# Nanobody designs against a YolD-like family protein

The target was a YolD-like family protein from Psychrobacillus.

Target sequence: MLIFLKSPPLLGHAIEETINIGIKRKCEVILKIWEDGRTNVRGGMIENVDLYRRTLQLDDPFGLHTFQLDDIIDVTATE

Starting nanobody (both chains are numbered sequentially, with no antibody scheme): DVQLVESGGGLVQPGGSLRLSCAASGRISGVLSSGWFRQAPGKAREFVVAIDSGDGTNDAVSLEGRFTISRDNAKNTVYLQINSLRPEDTAVYYCASAFIVIDPITGRPRLRTYWGQGTLVTVSS

Modelled complex:
Amino acid sequence: MLIFLKSPPLLGHAIEETINIGIKRKCEVILKIWEDGRTNVRGGMIENVDLYRRTLQLDDPFGLHTFQLDDIIDVTATE
Amino acid sequence: DVQLVESGGGLVQPGGSLRLSCAASGRISGVLSSGWFRQAPGKAREFVVAIDSGDGTNDAVSLEGRFTISRDNAKNTVYLQINSLRPEDTAVYYCASAFIVIDPITGRPRLRTYWGQGTLVTVSS
């Protein structure tokens, strides 16, 4: 399901495009996220994006993790 | 490639403590998350505790905080401190780590999760 097709973009255009790619292709993504007062890197499958609550859920081998969309600095799709 | 090796398992008495180690070696571009799982005889493997790239931790609530994870990035080693050991903690303990590795053919980053061979912890009186 493509989530960020509507204009204007809610996040930076490149970030929204990559999130849509990760969801459409069901591929793992690498997120660069501001959290706990620092920049952190996370990886996994995008399980859900909630535009109303402005959250993204990422699934990895250790569990399901929720991040604020506003804290996402960068997204890379792994192919 | 990447290999994980657990160590530190053994026989301990109830109420004792044990520290397990998980050393990573190989071609690593970036460390994402690491954690511990365990599998008791005749049971499914279960999650114990994990640590993320920012040192945030998450543990299984049923373990009552007796299991603490830590990491030494200089040594590429993750530790599990097990306190107040109970007979039901007897299991093979596995470490797992998610890494960013560079595909040598394409040069692109890939996510890879590796598992160790396991180390046995036996708690008996």

All structures described here, and all gains, losses and ties in binding, were computed rather than measured.

## G35W/D55Q

With G35W/D55Q, the nanobody was predicted to bind far less readily than the starting design, which served as the reference. In the binder, G35 of CDR1 had grazed the target's F62, while D55 of CDR2 had no steady contact. The candidate could not be placed reliably on the target, so its new contacts were unknown. Binder residues S33, F37, F47, A50 and A96 already surrounded F62, and a tryptophan may have taken up the space that ring needed.

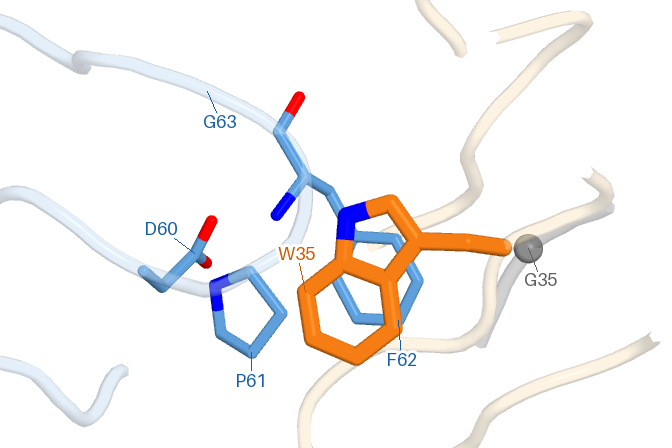
G35W laid onto the reference pose near target D60, P61, F62 and G63, with the old side chain gray, the new one orange and target residues blue. In every panel, a dashed line is a polar contact in that particular model; the description keeps to bonds found in a majority of the models.

## G35M/D52E

The affinity of G35M/D52E was estimated to be far below that of the reference. The binder's D52, in CDR2, had packed against the target's R42 and formed a salt bridge with it, although it also lay near the like charge of target E35. Glutamate kept that charge on a longer arm, while methionine added bulk beside target F62. No dependable pose emerged, and either replacement could have been responsible.

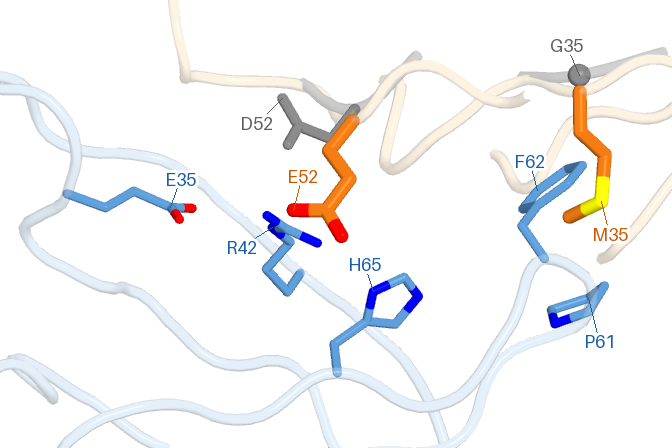
D52E/G35M laid onto the reference pose, with target E35, R42, P61, F62 and H65.

## A96W/S97Y

A96W/S97Y was expected to bind much less tightly than the reference. Both positions lie at the start of the binder's CDR3, where A96 had packed against target F62 and S97 had brushed it. Aromatic rings can stack well with phenylalanine, but only when there is room. The candidate had no convincing pose, which suggested that the added rings crowded the site.

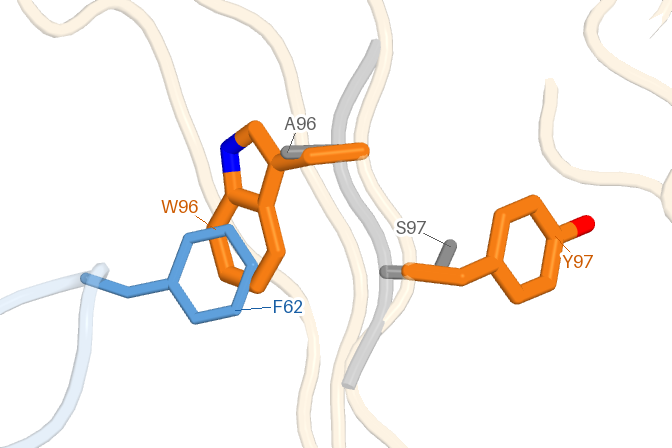
A96W/S97Y superimposed on the reference pose beside target F62.

## S33L/S97V

For S33L/S97V, the predicted verdict was a severe impairment of binding. The binder's S33, in CDR1, had rested against target F62, with S97 at the edge of the same contact. Leucine and valine might seem better partners for a hydrophobic ring, yet the complex could not be modelled with confidence. The small size of the serines, or their hydroxyl groups, may have mattered more than added hydrophobic surface.

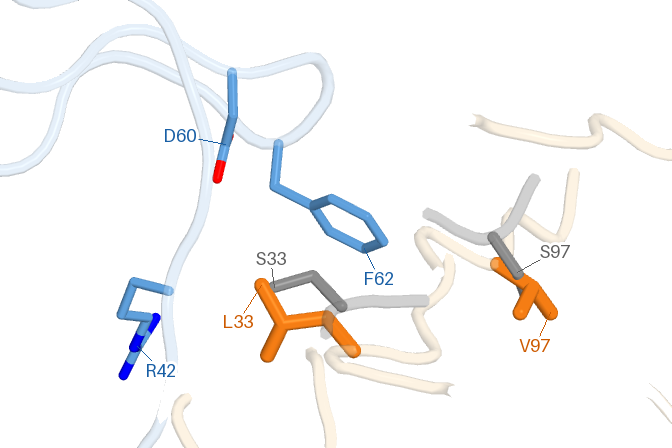
S33L/S97V with target R42, D60 and F62.

## L32N/S33N

Edited by L32N/S33N, the binder was predicted to hold the target far more weakly. Its L32 had made a hydrophobic contact with target V41, next to the contact between its S33 and target F62. The replacements put polar amides at both of these CDR1 positions, and the resulting pose was uncertain. Burying an amide against a nonpolar surface is costly, and asparagine is also larger than serine, so either could plausibly have hurt.

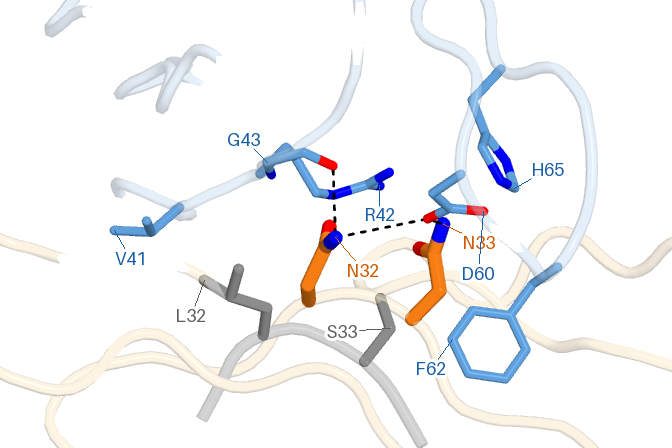
L32N/S33N near target V41, R42, G43, D60, F62 and H65.

## S33Y/S97V

Carrying S33Y/S97V, the nanobody was computed to bind much less readily. Once again, the two binder serines beside target F62 gave way to larger residues, and no reliable pose was found. Leucine, asparagine and tyrosine at position 33 had now all appeared in much poorer candidates despite their different chemistry. A size limit would fit that pattern, although none was tested alone.

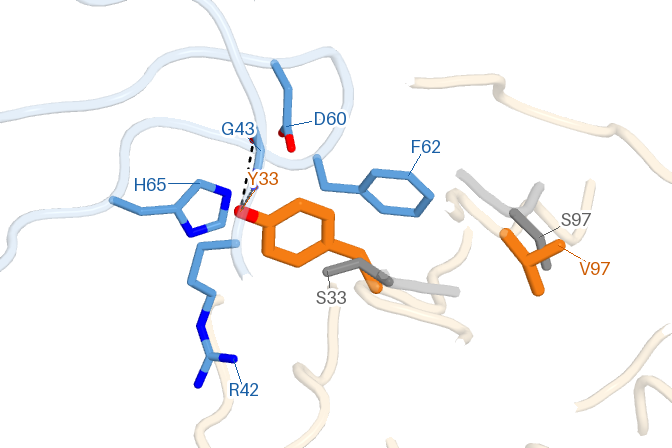
S33Y/S97V with target R42, G43, D60, F62 and H65.

## D52F/R110Y

The estimated affinity of D52F/R110Y fell well short of the reference's. Phenylalanine removed the charge with which binder D52 had paired with target R42. Tyrosine replaced the CDR3 residue R110, which had lightly touched T78 and E79 at the target's C-terminal end, and so took a positive charge away from an acidic patch. Without a trustworthy pose, the contacts could not show which replacement was costly.

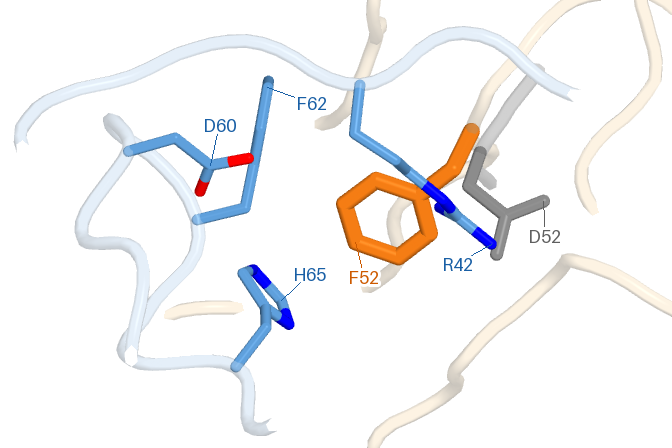
D52F with target R42, D60, F62 and H65.

## G35M/A96F

G35M/A96F was expected to bind far less tightly than the reference. It enlarged two small binder residues at once, G35 at the margin of target F62 and A96 directly against it. The candidate did not settle into a credible pose. As with the earlier replacements at these positions, the likely reading was that the binder needed to leave a hollow for the target's ring.

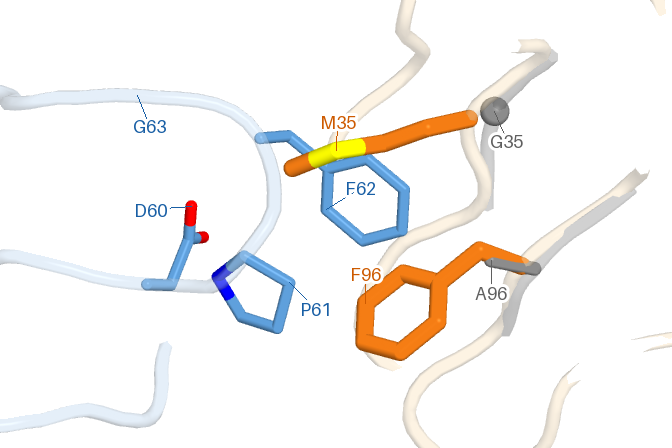
A96F/G35M laid onto the reference pose near target D60, P61, F62 and G63.

## D52N/S53T

Introducing D52N/S53T impaired predicted binding, though less severely than the preceding replacements had. Asparagine kept the approximate shape of binder D52 but could not form its salt bridge to target R42. Threonine added a methyl group to the neighboring S53, which had skimmed target N40 and V41. Even these conservative changes left the pose in doubt, so the cause remained open.

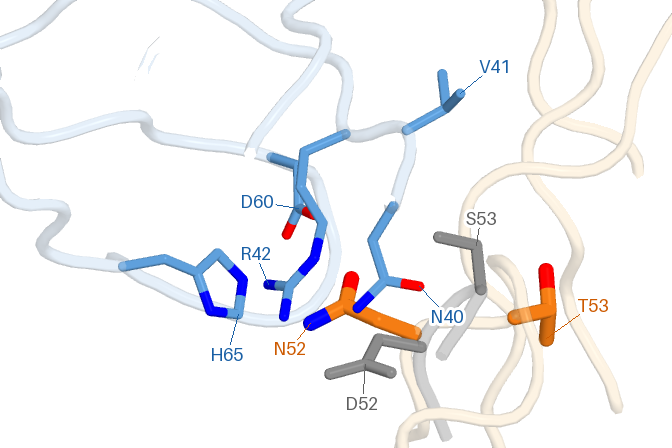
D52N/S53T beside target N40, V41, R42, D60 and H65.

## D52E/S53L

After D52E/S53L, the binder was modelled as binding far more weakly. Glutamate could in principle still pair with target R42, while leucine placed a much larger group where binder S53 had approached target N40 and V41. No well-defined complex resulted. Keeping the negative charge had not been enough to protect this candidate, and bulk at position 53 may have been a liability.

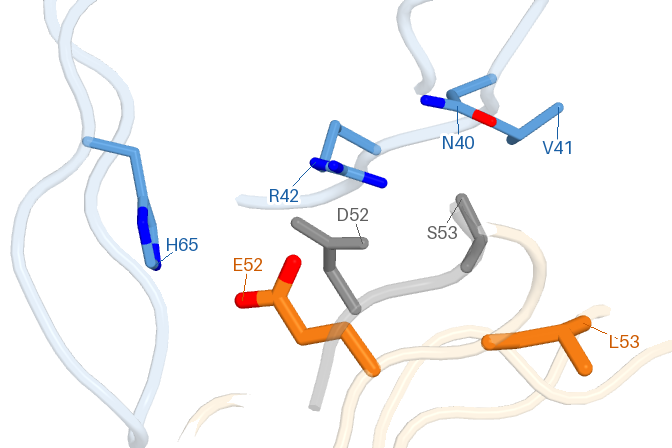
D52E/S53L beside target N40, V41, R42 and H65.

## D52Y/A98L

With D52Y/A98L, the nanobody was predicted to bind more readily, and this candidate became the reference. The binder's Y52 gave up the salt bridge but still packed against target R42, and it reached target H65 with both packing and a hydrogen bond. The change also removed a negative charge near target E35. In CDR3, A98 had only grazed target F62, whereas L98 lay against target G43 and P61.

The salt bridge was evidently dispensable. Tyrosine offers a flat face for arginine and a hydroxyl that phenylalanine lacks, while leucine can cover the backbone exposed at a glycine. Both may have helped, but their shares could not be separated. Nor did the earlier D52F candidate prove the hydroxyl essential, since it had a different partner replacement.

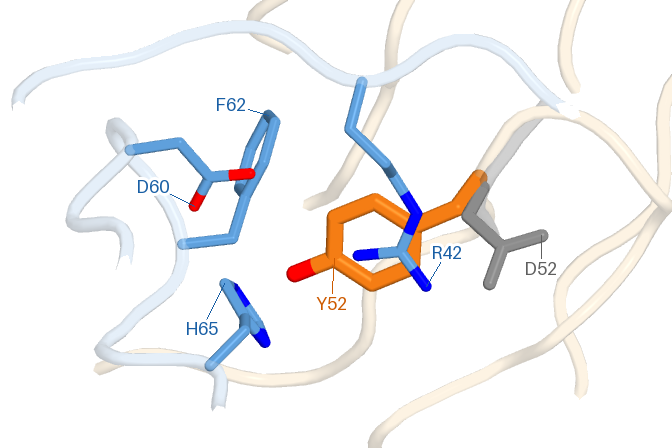
D52Y with target R42, D60, F62 and H65.

## G35Y/G54D

The affinity of G35Y/G54D was estimated to be much lower than that of the new reference. Binder G35 had been just within reach of target F62, and G54 in CDR2 had lightly touched target R38 and N40. Aspartate might have paired with that arginine, but there was no reliable pose in which to check. Tyrosine at position 35 followed tryptophan and methionine in accompanying a large loss, again consistent with crowding around F62.

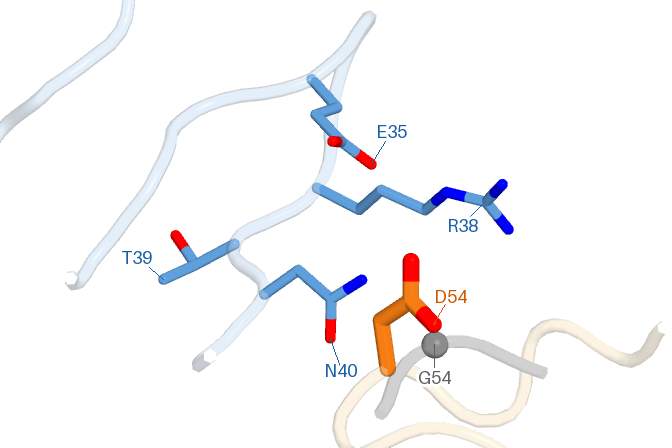
G54D near target E35, R38, T39 and N40.

## G56S/N58Y

G56S/N58Y was expected to bind more tightly than the reference and took its place. In the binder's CDR2, G56 had lacked a steady contact, and S56 just reached target R42. N58 had only brushed target H65, whereas Y58 packed against it. Elsewhere, binder Y52 gained packing and a hydrogen bond with target D60, and binder P109 regained its starting contact with target I30.

The tyrosines now both met the histidine ring, which suits aromatic partners. This fuller engagement of H65 and D60 offered a plausible explanation, though a contribution from S56 could not be excluded.

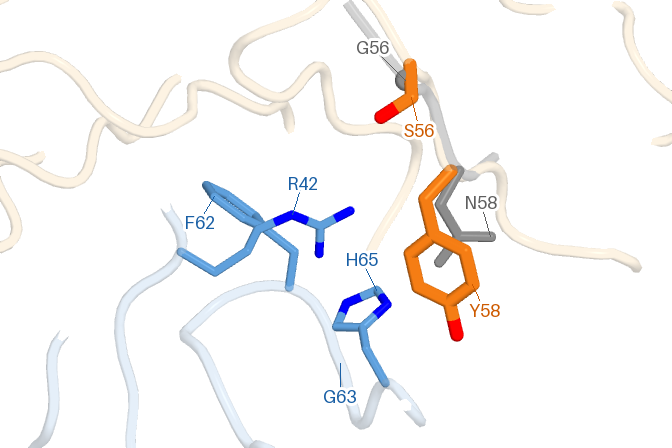
N58Y/G56S with target R42, F62, G63 and H65.

## P109I/L111F

For P109I/L111F, the computed verdict was a large impairment. In the binder's CDR3, P109 had packed against target I30, but I109 only skimmed I30 and T78. F111 kept the contacts of L111 with target E28, I30 and G43 and added V29. However, binder L98 lost its packing on target P61, and binder I100 lost its packing on target I30.

Removing the proline's backbone constraint, or wedging in a larger ring, may have shifted the loop. An added contact at one position came with losses elsewhere along CDR3.

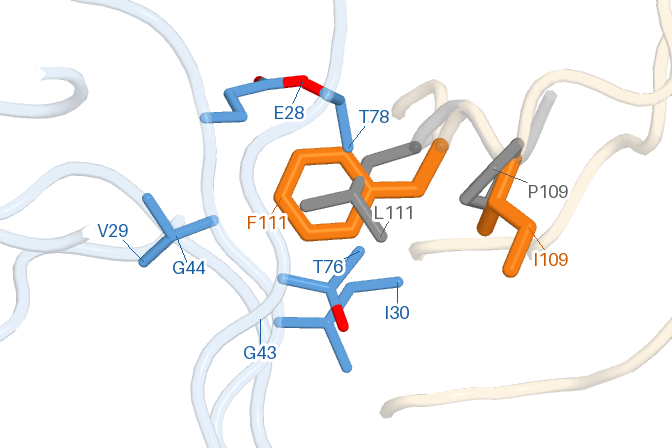
L111F/P109I with target E28, V29, I30, G43, G44, T76 and T78.

## G54H/L98Q

Edited by G54H/L98Q, the binder was predicted to bind about as strongly as the reference, and neither replacement was kept. Binder G54 had by then formed a backbone hydrogen bond to target R38, which H54 exchanged for packing against R38 and N40. Binder Q98 preserved the leucine's packing on target G43 and P61 and added a hydrogen bond to the G43 backbone. Both positions appeared to tolerate alternatives, although a gain at one could have masked a loss at the other.

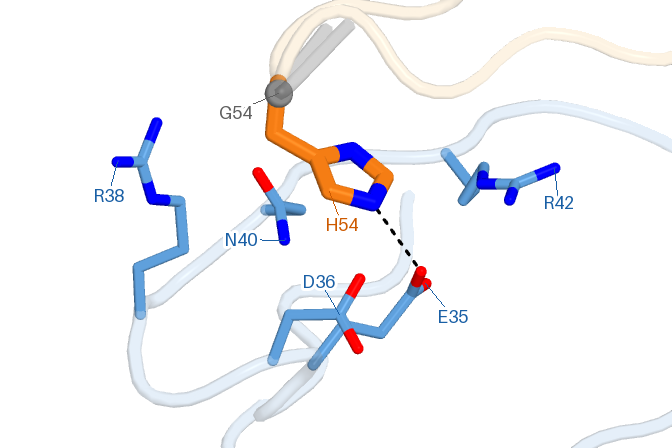
G54H near target E35, D36, R38, N40 and R42.

## S53G/I100L

Carrying S53G/I100L, the nanobody was computed to bind more readily, and it became the next reference. Binder S53 had been hydrogen-bonded to the backbone of target V41, whereas G53 merely grazed target N40. In CDR3, L100 packed against target I30 as I100 had.

The contacts did not explain the gain, since a hydrogen bond was lost. Glycine may have eased the CDR2 turn, in keeping with the poorer candidates that had larger residues at 53, or leucine may have fitted I30 better.

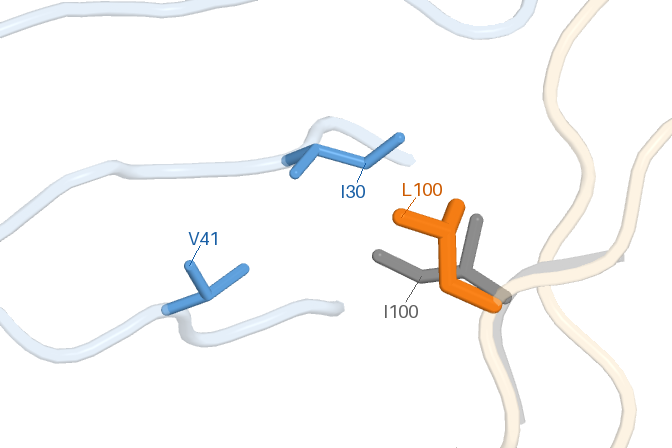
I100L with target I30 and V41.

## V31T/I105V

The estimated affinity of V31T/I105V was far below the reference's. Neither binder position, 31 in CDR1 or 105 in CDR3, contacted the target steadily before or after. Even so, binder L100 and P109 both lost their packing on target I30. The effect was presumably indirect, with one or both of the original hydrophobic side chains helping to hold the loops in shape.

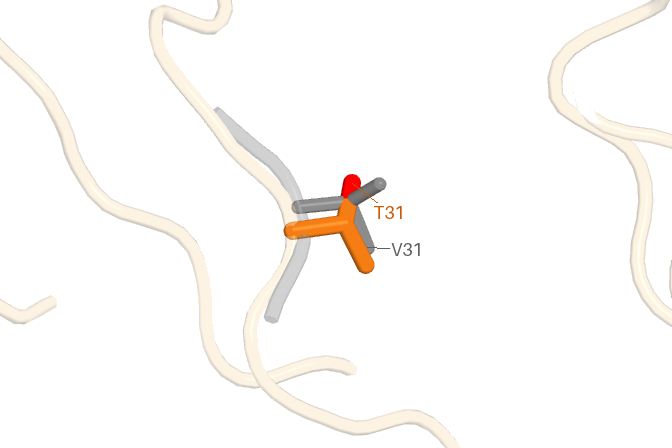
V31T, with no target residue near enough to be drawn.

## D55G/R110Q

D55G/R110Q was expected to bind much less tightly than the reference and was not carried forward. Binder position 55 had no steady contact as either aspartate or glycine. Binder R110 had donated a hydrogen bond to the backbone of target T78, whereas Q110 only brushed target E79. Binder L111 gained packing on T78, but L100 came away from target I30.

Arginine's reach and charge may have anchored CDR3 at the target's acidic end, which would also fit the earlier R110Y candidate. Added flexibility from G55 remained another possible cause.

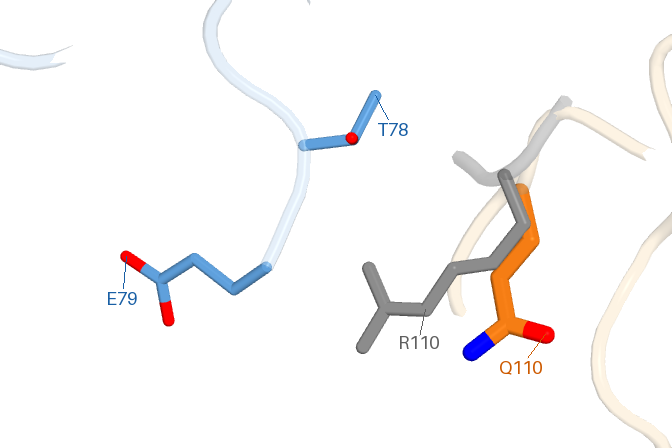
R110Q with target T78 and E79.

## The final design

The best design overall was the S53G/I100L candidate, which carried D52Y/S53G/G56S/N58Y/A98L/I100L relative to the start. It was predicted to bind far better than the starting nanobody, with a confidently modelled interface.

Final sequence: DVQLVESGGGLVQPGGSLRLSCAASGRISGVLSSGWFRQAPGKAREFVVAIYGGDSTYDAVSLEGRFTISRDNAKNTVYLQINSLRPEDTAVYYCASLFLVIDPITGRPRLRTYWGQGTLVTVSS

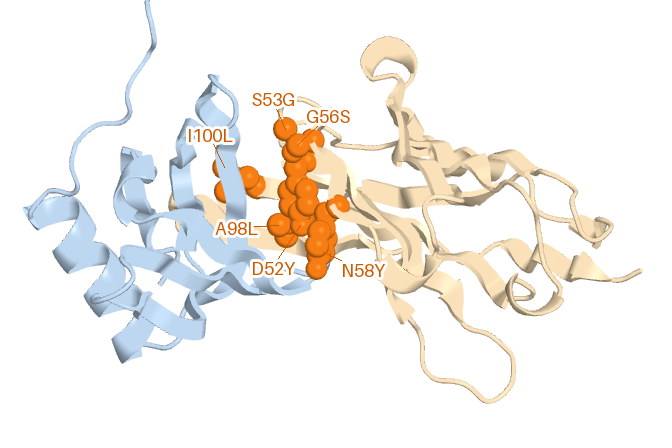
The whole final complex, with the target pale blue, the binder pale orange and side chains that differ from the start shown as orange spheres.

## What the predictions favored against this target

The predictions favored an open pocket for target F62, lined by the binder's framework aromatics F37 and F47 and its small residues S33, A50 and A96. Every candidate that enlarged binder position 33, 35, 96 or 97 fared much worse. Beside this pocket, the preferred arrangement was tyrosine at binder 52, meeting target R42, D60 and H65, and tyrosine at 58 against H65, with a small residue at 53. Binder L32 supplied a hydrophobic partner for target V41.

In CDR3, a medium-sized side chain at 98, leucine or possibly glutamine, covered target G43 and P61, with binder T113 also against P61. Binder L100, P109 and L111 formed a hydrophobic cluster on target I30, and each candidate that lost the contact from position 100 was predicted to bind far more weakly. At the target's end, binder R108 formed a salt bridge with E79 and R110 hydrogen-bonded to the T78 backbone.

Because replacements were tested in pairs, these preferences remained inferences. Taken together, the predictions argued against adding bulk around target F62, removing binder R110, or disturbing the shape of the loops, even through conservative changes away from the interface such as V31T/I105V.